# Reading the interface of a nanobody against a Mesotoga UPF0033 protein

The starting design is a 125-residue nanobody that sits against the N-terminal strand of its target, a UPF0033 domain-containing protein from Mesotoga, mainly through its CDR2 and CDR3 loops. All structures and outcomes here are computed, not measured.

Target sequence: MKPDQLLDMRGESCPIPDIQARKTLENISPGEVLLVIVDYPLSGERIPVSIHKEGHEIIKKIADKYGDIKIYIRRRQNA

Starting design: QVQLVESGGGLVQTGGSLRLSCAASGRTFSIRLMGWFRQAPGKEREFVSSILLSYGIPFYANSVKGRFTISRDNAKNTVYLQMNSLKAEDTAVYYCAAAGRRITLVSGPEEYDYWGQGTQVTVSS

Predicted structure:
Amino acid sequence: MKPDQLLDMRGESCPIPDIQARKTLENISPGEVLLVIVDYPLSGERIPVSIHKEGHEIIKKIADKYGDIKIYIRRRQNA
Amino acid sequence: QVQLVESGGGLVQTGGSLRLSCAASGRTFSIRLMGWFRQAPGKEREFVSSILLSYGIPFYANSVKGRFTISRDNAKNTVYLQMNSLKAEDTAVYYCAAAGRRITLVSGPEEYDYWGQGTQVTVSS
């Protein structure tokens, strides 16, 4: 998967990564793919829920053995 | 305290290829993202490409997708930009840039803390 934009929130805890993910998605073009990286487990669970509620697509979520969670999100189309 | 040194610029014909290198030195452990911007005369500095060093994940401006490839060699603290199918519009000074902290927009020059001196790329028609 080739993302178009990056939000690297490693070192941050809730709610900062969730807030920033929603903000960043509004500032990228419809159909663009944002890669969000977090290392706080609750952020990895909350961000997909928040993003889905706003109509964006969660393409995939990958957790690795080092505690990083990569979330690939496609910016929704405008209404 | 990070120093960035570009190399590999030059003169090339339309359709040709060049490979740029950027070597980082100093406190390189703090760098998360390295990449390239370019500036043509009379224009603003524009994003070309960057790579997230930890995972090797690349990012590209739409104008260069499919033609340019960014890569890294973390052991040498070096990134490379392979530029293929060059066009006159690619003529610019190419600057290496590096960011060490939180990244919210890879295409924003304000996200980058360190900059090289630039290397000229000239594409003749």
């Amino acid at each position: 998967m080739k993302p178009d934009q990056l939000l690297d929130m490693r070192g941050e805890s809730c709610p900062i990564p969730d807030i920033q993910a929603r903000k960043t998605l509004e500032n990228i073009s419809p159909g663009e793919v944002l890669l969000v990286i977090v290392d706080y487990p609750l952020s990895g669970e909350r961000i997909p829920v928040s993003i889905h509620k706003e109509g964006h697509e969660i393409i995939k979520k990958i957790a690795d053995k080092y505690g990083d969670i990569k979330i690939y999100i496609r910016r929704r189309q405008n209404a | 305290q990070v120093q960035l040194v570009e190399s590999g610029g030059g003169l090339v014909q339309t359709g040709g290829s060049l490979r740029l290198s950027c070597a980082a030195s100093g406190r390189t452990f703090s760098i998360r993202l390295m990449g390239w911007f370019r500036q043509a005369p009379g224009k603003e500095r524009e994003f070309v490409s960057s790579i997230l060093l930890s995972y090797g994940i690349p990012f590209y401006a739409n104008s260069v997708k499919g033609r340019f490839t960014i890569s890294r060699d973390n052991a040498k603290n070096t990134v490379y930009l392979q530029m293929n199918s060059l066009k006159a519009e690619d003529t610019a000074v190419y600057y290496c840039a590096a960011a060490g902290r939180r990244i919210t927009l890879v295409s924003g020059p304000e996200e980058y803390d360190y900059w090289g001196q630039g290397t000229q790329v000239t594409v003749s028609s």

Numbering runs sequentially along each chain, without an antibody scheme. In CDR3, Ile103 forms a backbone-to-backbone hydrogen bond with target Asp8, while Arg102, Thr104 and Val106 rest on target Met9, Leu7 and Leu6, respectively. In CDR2, Leu52, Ile57 and Phe59 cover target Pro3 through Leu6 and Leu35. Ser54 hydrogen-bonds to target Arg10, and Tyr55 to target Asp64 and Asp68. Salt bridges join Arg32 of CDR1 to target Asp8, and framework Lys65 to target Asp4.

Each step modifies the best design so far, called the parent sequence, and is judged against it.

## Leu33 to Phe, Val106 to Leu

Would phenylalanine in place of Leu33, with leucine in place of Val106, give a better binder? No, the prediction is a worse one. Phe33 in CDR1 makes fuller contact with target Leu6, while Leu106 shifts from that residue to target Gln5. Ile103 loses its backbone bond to target Asp8, suggesting that the added bulk displaces CDR3.

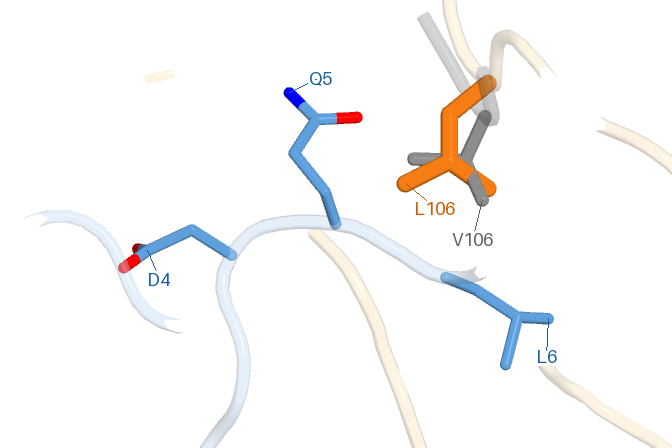
Leucine (orange) in place of Val106 (gray), with target Asp4, Gln5 and Leu6 (blue). These views use one predicted model apiece and draw its polar contacts as dashes; a bond that most other predictions lack is treated as absent in the text.

## Arg32 to Ser, Ser107 to Asp

How do serine in place of Arg32 and aspartate in place of Ser107 affect binding strength? Predicted strength falls sharply, and the nanobody can no longer be placed reliably. Serine cannot keep the salt bridge to target Asp8, and Asp107 adds negative charge facing an acidic stretch, but either explanation is conjecture.

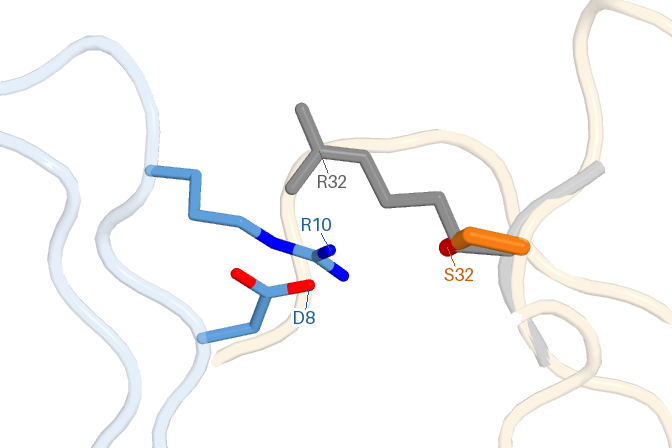
Serine in place of Arg32, overlaid on the earlier design's pose, with target Asp8 and Arg10.

## Leu105 to Met

Does methionine in place of Leu105 damage the interface? No, it is predicted to benefit binding. Leucine only grazes target Gln5 and Leu6, whereas methionine settles against target Gln5 and Ile28. Its flexible, unbranched chain seems better able to reach between strand and helix. Arg32 also packs against target Asp8. Met105 joins the parent sequence.

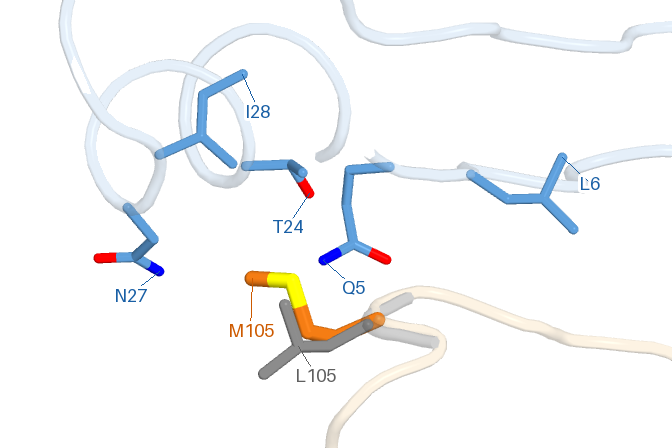
Methionine in place of Leu105, with target Gln5, Leu6 and Ile28.

## Ser107 to Met

Would ordering methionine in place of Ser107 yield a better binder? No, a worse one is expected. The longer CDR3 side chain merely brushes target Asp4 and Gln5, and Met105 loses its packing against that glutamine. This polar spot apparently offers little to a hydrophobic group.

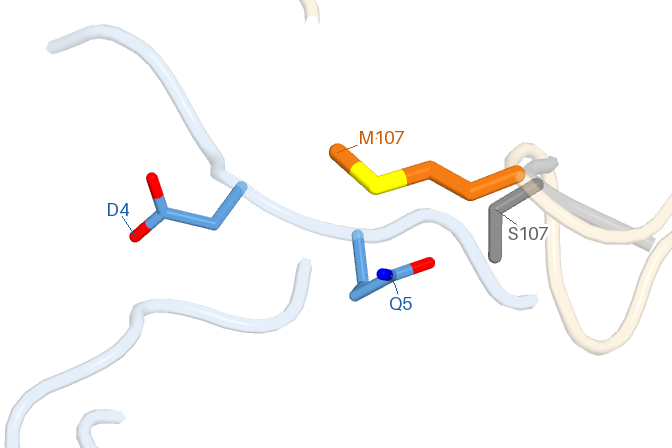
Methionine in place of Ser107, with target Asp4 and Gln5.

## Ile57 to Phe, Ile103 to His

What is the impact of phenylalanine in place of Ile57 and histidine in place of Ile103? Computed binding weakens greatly, and no dependable pose emerges. In the parent sequence, Ile57 fits against target Pro3 and Leu35, and Ile103 against target Leu6 and Asp8. Rigid rings may fit poorly at either site.

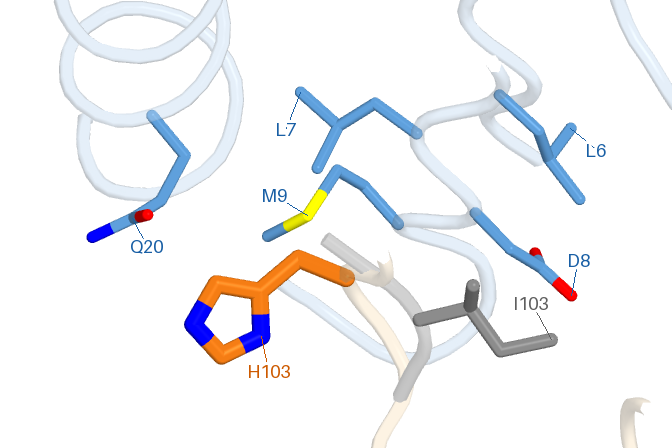
Histidine in place of Ile103, with target Leu6, Leu7 and Asp8.

## Arg102 to Asn, Ser107 to Asn

Does asparagine in place of both Arg102 and Ser107 harm the interface? No, modelled binding improves. Position 102 trades packing against target Met9 for a hydrogen bond to target Glu12, and position 107 turns a faint contact with target Gln5 into another. Neutral amides plausibly suit these polar partners, though their contributions cannot be separated. Both changes carry forward.

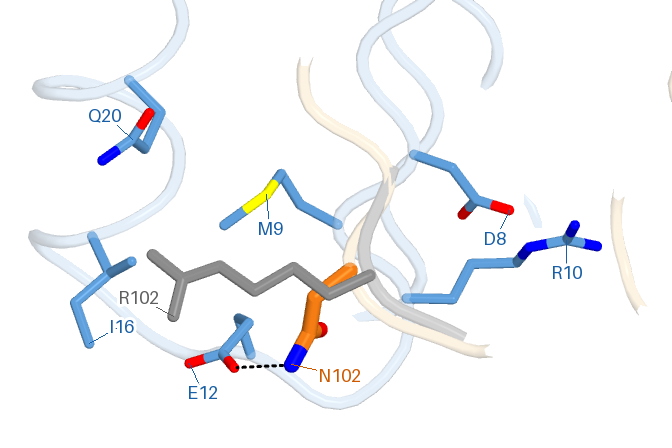
Asparagine in place of Arg102, with target Met9 and Glu12.

## Tyr55 to Ser, Val106 to Leu

Would serine in place of Tyr55 and leucine in place of Val106 make a better binder? No, a far worse one is predicted. Tyrosine lies against target Ile37, Asp68 and Lys70 and hydrogen-bonds to target Asp64 and Asp68, while serine scarcely reaches the lysine. Leu106 keeps valine's contacts and adds packing with target Gln5, so the missing ring is the likelier cause.

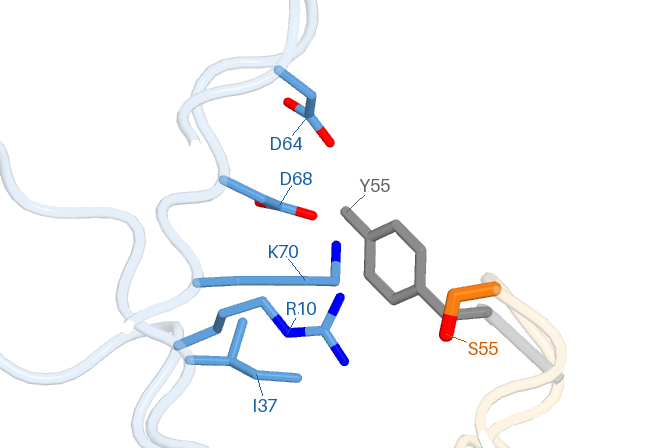
Serine in place of Tyr55, with target Ile37, Asp64, Asp68 and Lys70.

## Met105 to Leu

What does leucine in place of Met105 do to binding strength? Predicted strength drops steeply. Methionine's packing, now against target Gln5 and Asn27, gives way to glancing contacts, and Asn102 loses its bond to target Glu12. This lone reversal supports the value of methionine's reach.

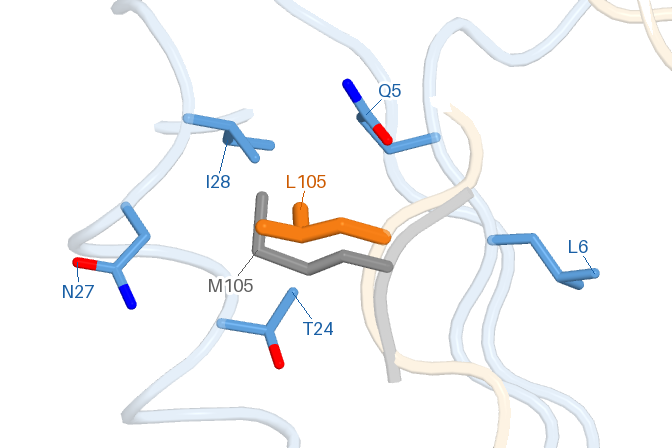
Leucine in place of Met105, with target Gln5, Thr24 and Asn27.

## Arg32 to Lys, Asn102 to Lys

Does lysine in place of both Arg32 and Asn102 damage the interface? Yes, binding is expected to suffer badly. Lys102 turns the hydrogen bond with target Glu12 into a salt bridge, but Lys32 loses arginine's bridge to target Asp8 and finds no lasting partner. Charge alone may not replace arginine's longer, forked side chain.

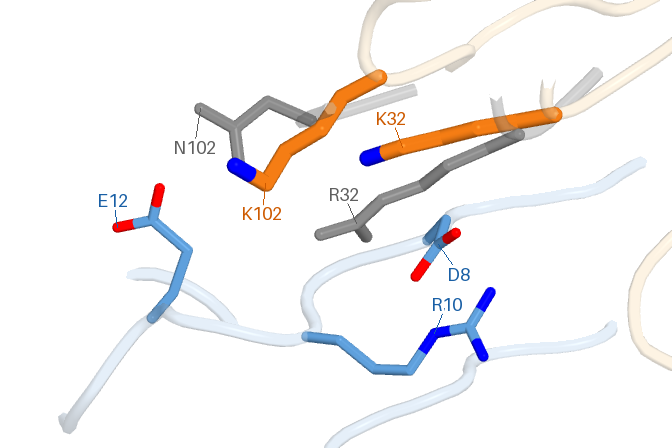
Lysine in place of Asn102 and Arg32, with target Asp8, Arg10 and Glu12.

## Ser54 to Asp, Asn102 to Asp

Would aspartate in place of both Ser54 and Asn102 give a better binder? No, the prediction is a roughly equivalent one, and the parent sequence stays. Asp54 replaces a hydrogen bond to target Arg10 with a salt bridge, though near the like-charged target Asp68. Asp102 touches target Met9 and Glu12 but exchanges a hydrogen bond for charge repulsion. Gains and costs may cancel.

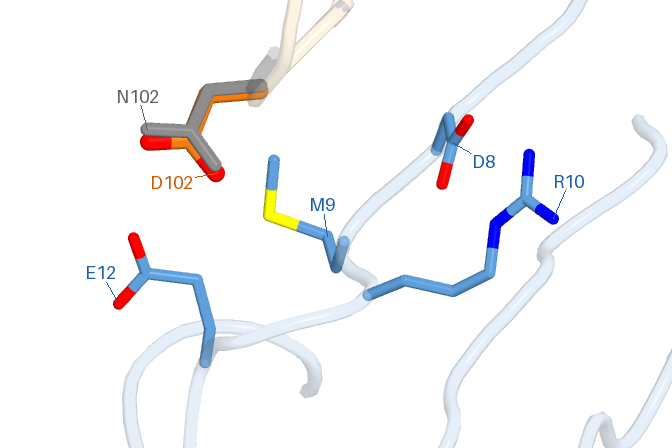
Aspartate in place of Asn102, with target Met9 and Glu12.

## Ser54 to Tyr, Val106 to Leu

How do tyrosine in place of Ser54 and leucine in place of Val106 affect binding? Its computed strength decreases greatly. Tyr54 gives up the bond to target Arg10 and only skims target Asp64 and Tyr66. Leu106 adds packing against target Gln5, but other contacts rearrange, and Asn102 loses its bond to target Glu12. The larger residues may shift the whole nanobody.

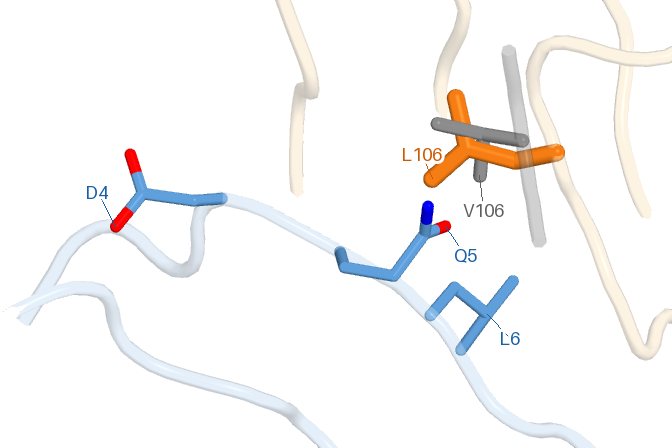
Leucine in place of Val106, with target Asp4, Gln5 and Leu6.

## Ser54 to Asp, Thr104 to Ala

Do aspartate in place of Ser54 and alanine in place of Thr104 harm the interface? No, predicted binding benefits, and both enter the parent sequence. Asp54 again bridges to target Arg10. Ala104 gives up threonine's packing with target Leu7 and backbone bond to target Thr24, but Met105 now meets that target threonine and gains a backbone-to-backbone bond with target Leu6. A smaller residue may let CDR3 lie closer along the strand, though neither change is tested alone.

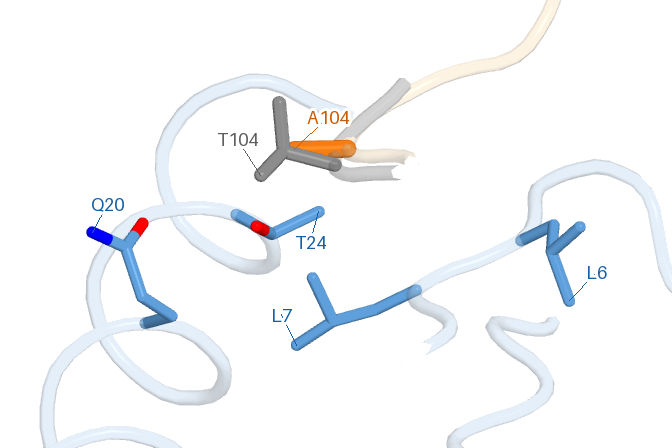
Alanine in place of Thr104, with target Leu6, Leu7 and Thr24.

## Tyr55 to Asp, Ile57 to Leu

Would ordering aspartate in place of Tyr55 and leucine in place of Ile57 yield a better binder? No, a much worse one is expected. Asp55 forms a salt bridge with target Lys70 but forfeits tyrosine's packing and both its hydrogen bonds. Leu57 lets go of target Leu35, and Met105 loses its backbone bond. One new charge pair seems poor compensation.

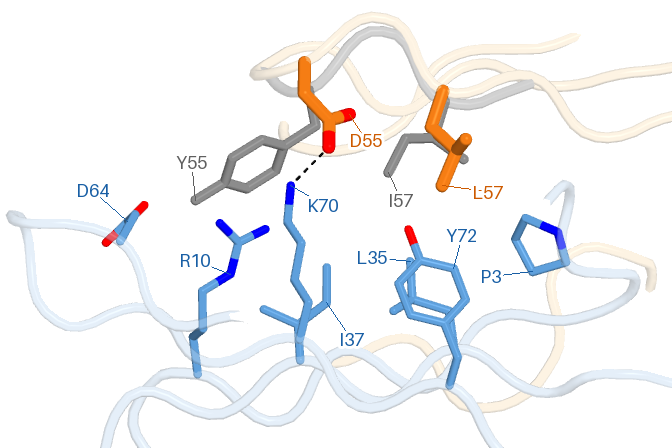
Aspartate in place of Tyr55 and leucine in place of Ile57, with target Pro3, Leu35, Asp64 and Lys70.

## Tyr55 to Leu, Ile103 to Gln

What is the impact of leucine in place of Tyr55 and glutamine in place of Ile103? Modelled binding strength falls sharply. Leu55 has no hydroxyl to offer target Asp64 and Asp68, and polar Gln103 makes only slight contact where isoleucine covers target Leu6 and Asp8. The backbone bonds at binder positions 103 and 105 both vanish, suggesting that CDR3 loosens along with CDR2.

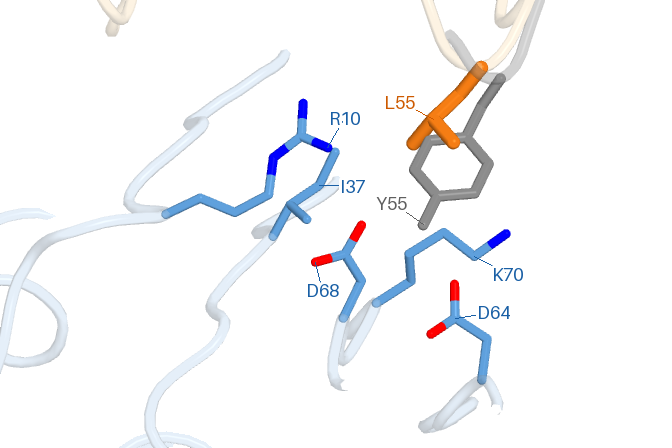
Leucine in place of Tyr55, with target Ile37, Asp64, Asp68 and Lys70.

## Leu52 to Thr, Arg101 to Tyr

Do threonine in place of Leu52 and tyrosine in place of Arg101 damage the interface? Yes, predicted binding suffers. The shorter Thr52 hardly reaches target Leu6, and Tyr101 in CDR3 loses arginine's light touch on target Arg10 through Glu12. Met105 also loses packing against target Thr24 and Asn27. Thinner hydrophobic cover is a plausible cause.

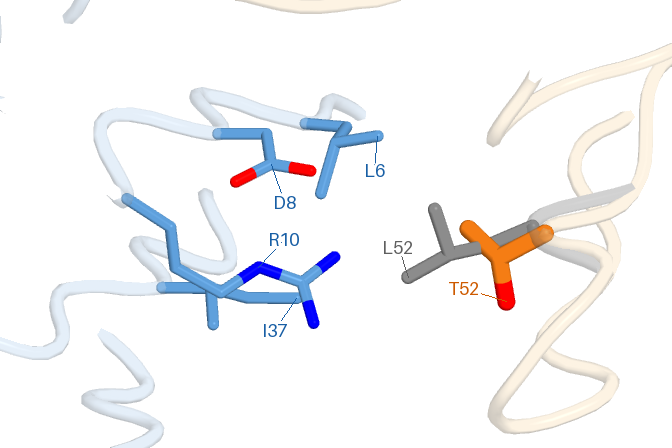
Threonine in place of Leu52, with target Leu6, Asp8 and Ile37.

## Tyr55 to Lys, Asn102 to Arg

Would lysine in place of Tyr55 and arginine in place of Asn102 make a better binder? No, the computed result is far worse. Salt bridges replace hydrogen bonds, joining Lys55 to target Asp64 and Asp68, and Arg102 to target Glu12. These attractive contacts do not explain the decline, although tyrosine's packing against target Lys70 is gone.

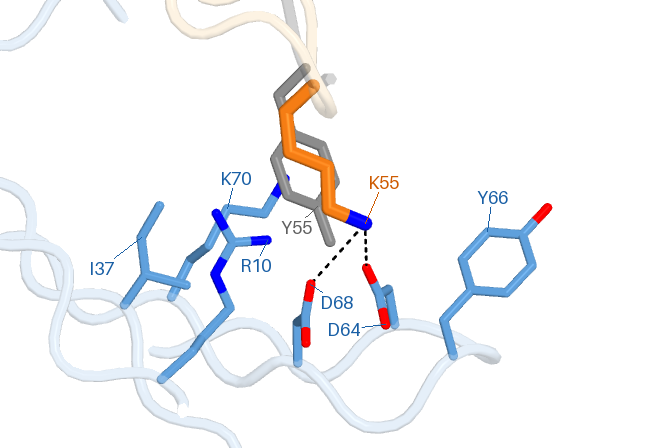
Lysine in place of Tyr55, with target Asp64, Asp68 and Lys70.

## Asp54 to Glu, Val106 to Leu

How does binding respond to glutamate in place of Asp54 and leucine in place of Val106? It is predicted to weaken greatly. Glu54 keeps the bridge to target Arg10, and Leu106 again adds packing with target Gln5. However, Tyr55, Phe59 and Asn102 lose packing against target Asp68, Asp4 and Glu12, respectively. An extra carbon at each site may push other residues out of position.

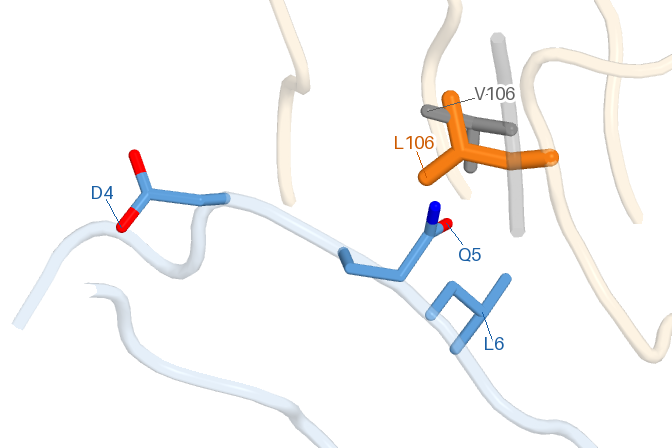
Leucine in place of Val106, with target Asp4, Gln5 and Leu6.

## Leu52 to Ser, Met105 to Leu

Do serine in place of Leu52 and leucine in place of Met105 hurt the interface? Yes, modelled binding suffers heavily. Ser52 loses hold of target Leu6. Leu105 still meets target Gln5 but lacks methionine's helix contacts and backbone bond, while Tyr55 shifts from target Asp64 toward target Arg10. Both changes remove packing, so both may contribute.

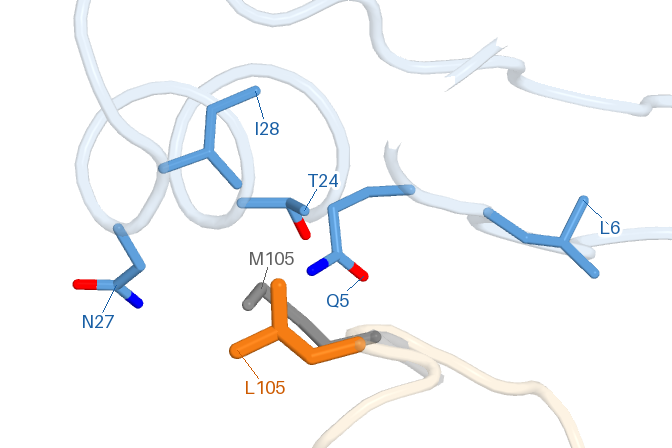
Leucine in place of Met105, with target Gln5, Leu6, Thr24 and Asn27.

## Ile57 to Leu, Asn102 to Trp

Would leucine in place of Ile57 and tryptophan in place of Asn102 give a better binder? No, a worse one is predicted. Trp102 spreads across target Met9, Glu12 and Gln20 without asparagine's hydrogen bond. Leu57 again misses target Leu35, and Met105 loses its backbone bond. Broader contact apparently does not repay these losses.

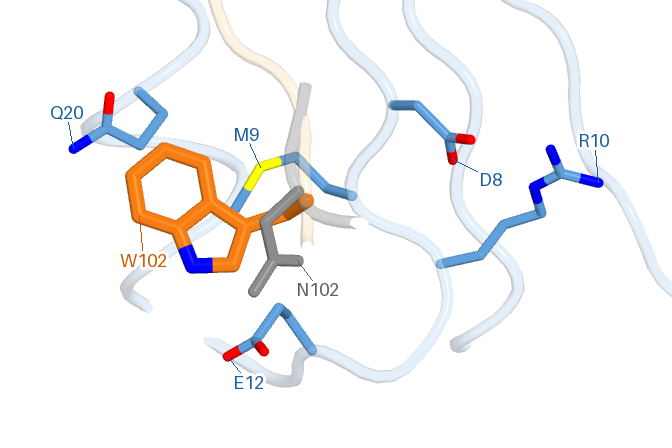
Tryptophan in place of Asn102, with target Met9, Glu12 and Gln20.

## The resulting design and what the target wants

The best design carries Asp54, Asn102, Ala104, Met105 and Asn107. It is predicted to bind far better than the start, with a confidently modelled interface.

Final sequence: QVQLVESGGGLVQTGGSLRLSCAASGRTFSIRLMGWFRQAPGKEREFVSSILLDYGIPFYANSVKGRFTISRDNAKNTVYLQMNSLKAEDTAVYYCAAAGRNIAMVNGPEEYDYWGQGTQVTVSS

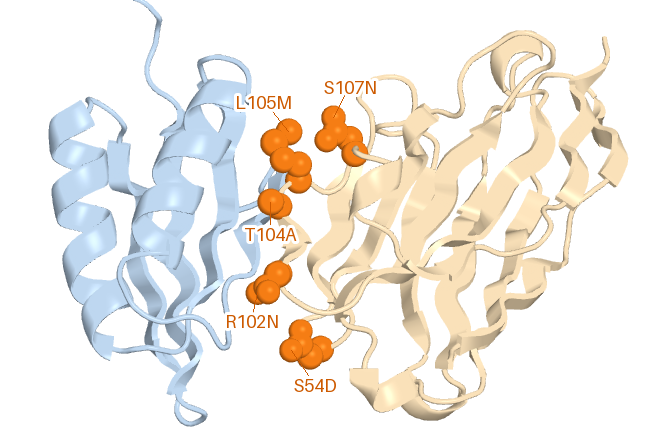
The final complex, with the target pale blue, the binder pale orange and side chains that differ from the start as orange spheres.

The predictions favor a CDR3 whose backbone bonds along the target's N-terminal strand, through Ile103, Met105 and Val106. Flexible methionine at 105, reaching the target helix, has the clearest support because it is tested alone. Paired changes suggest a small residue at 104 and neutral amides at 102 and 107, facing target Glu12 and Gln5.

Outside CDR3, they favor Arg32 against target Asp8, a short polar or acidic residue at 54 against target Arg10, and Tyr55 for its combined ring packing and hydrogen bonds. Leu52 and Ile57 supply hydrophobic cover for target Leu6, Pro3 and Leu35. The binder's Phe59 and Lys65 also make contacts but are never varied.

The predictions disfavor leucine at 105 and methionine at 107. Designs that replace Arg32, Tyr55, Ile57 or Ile103, shrink Leu52 or put leucine at 106 also fare worse, though always with a second change present. On this surface, an added salt bridge or a larger side chain appears to be worth less than keeping the backbone bonds and close packing intact.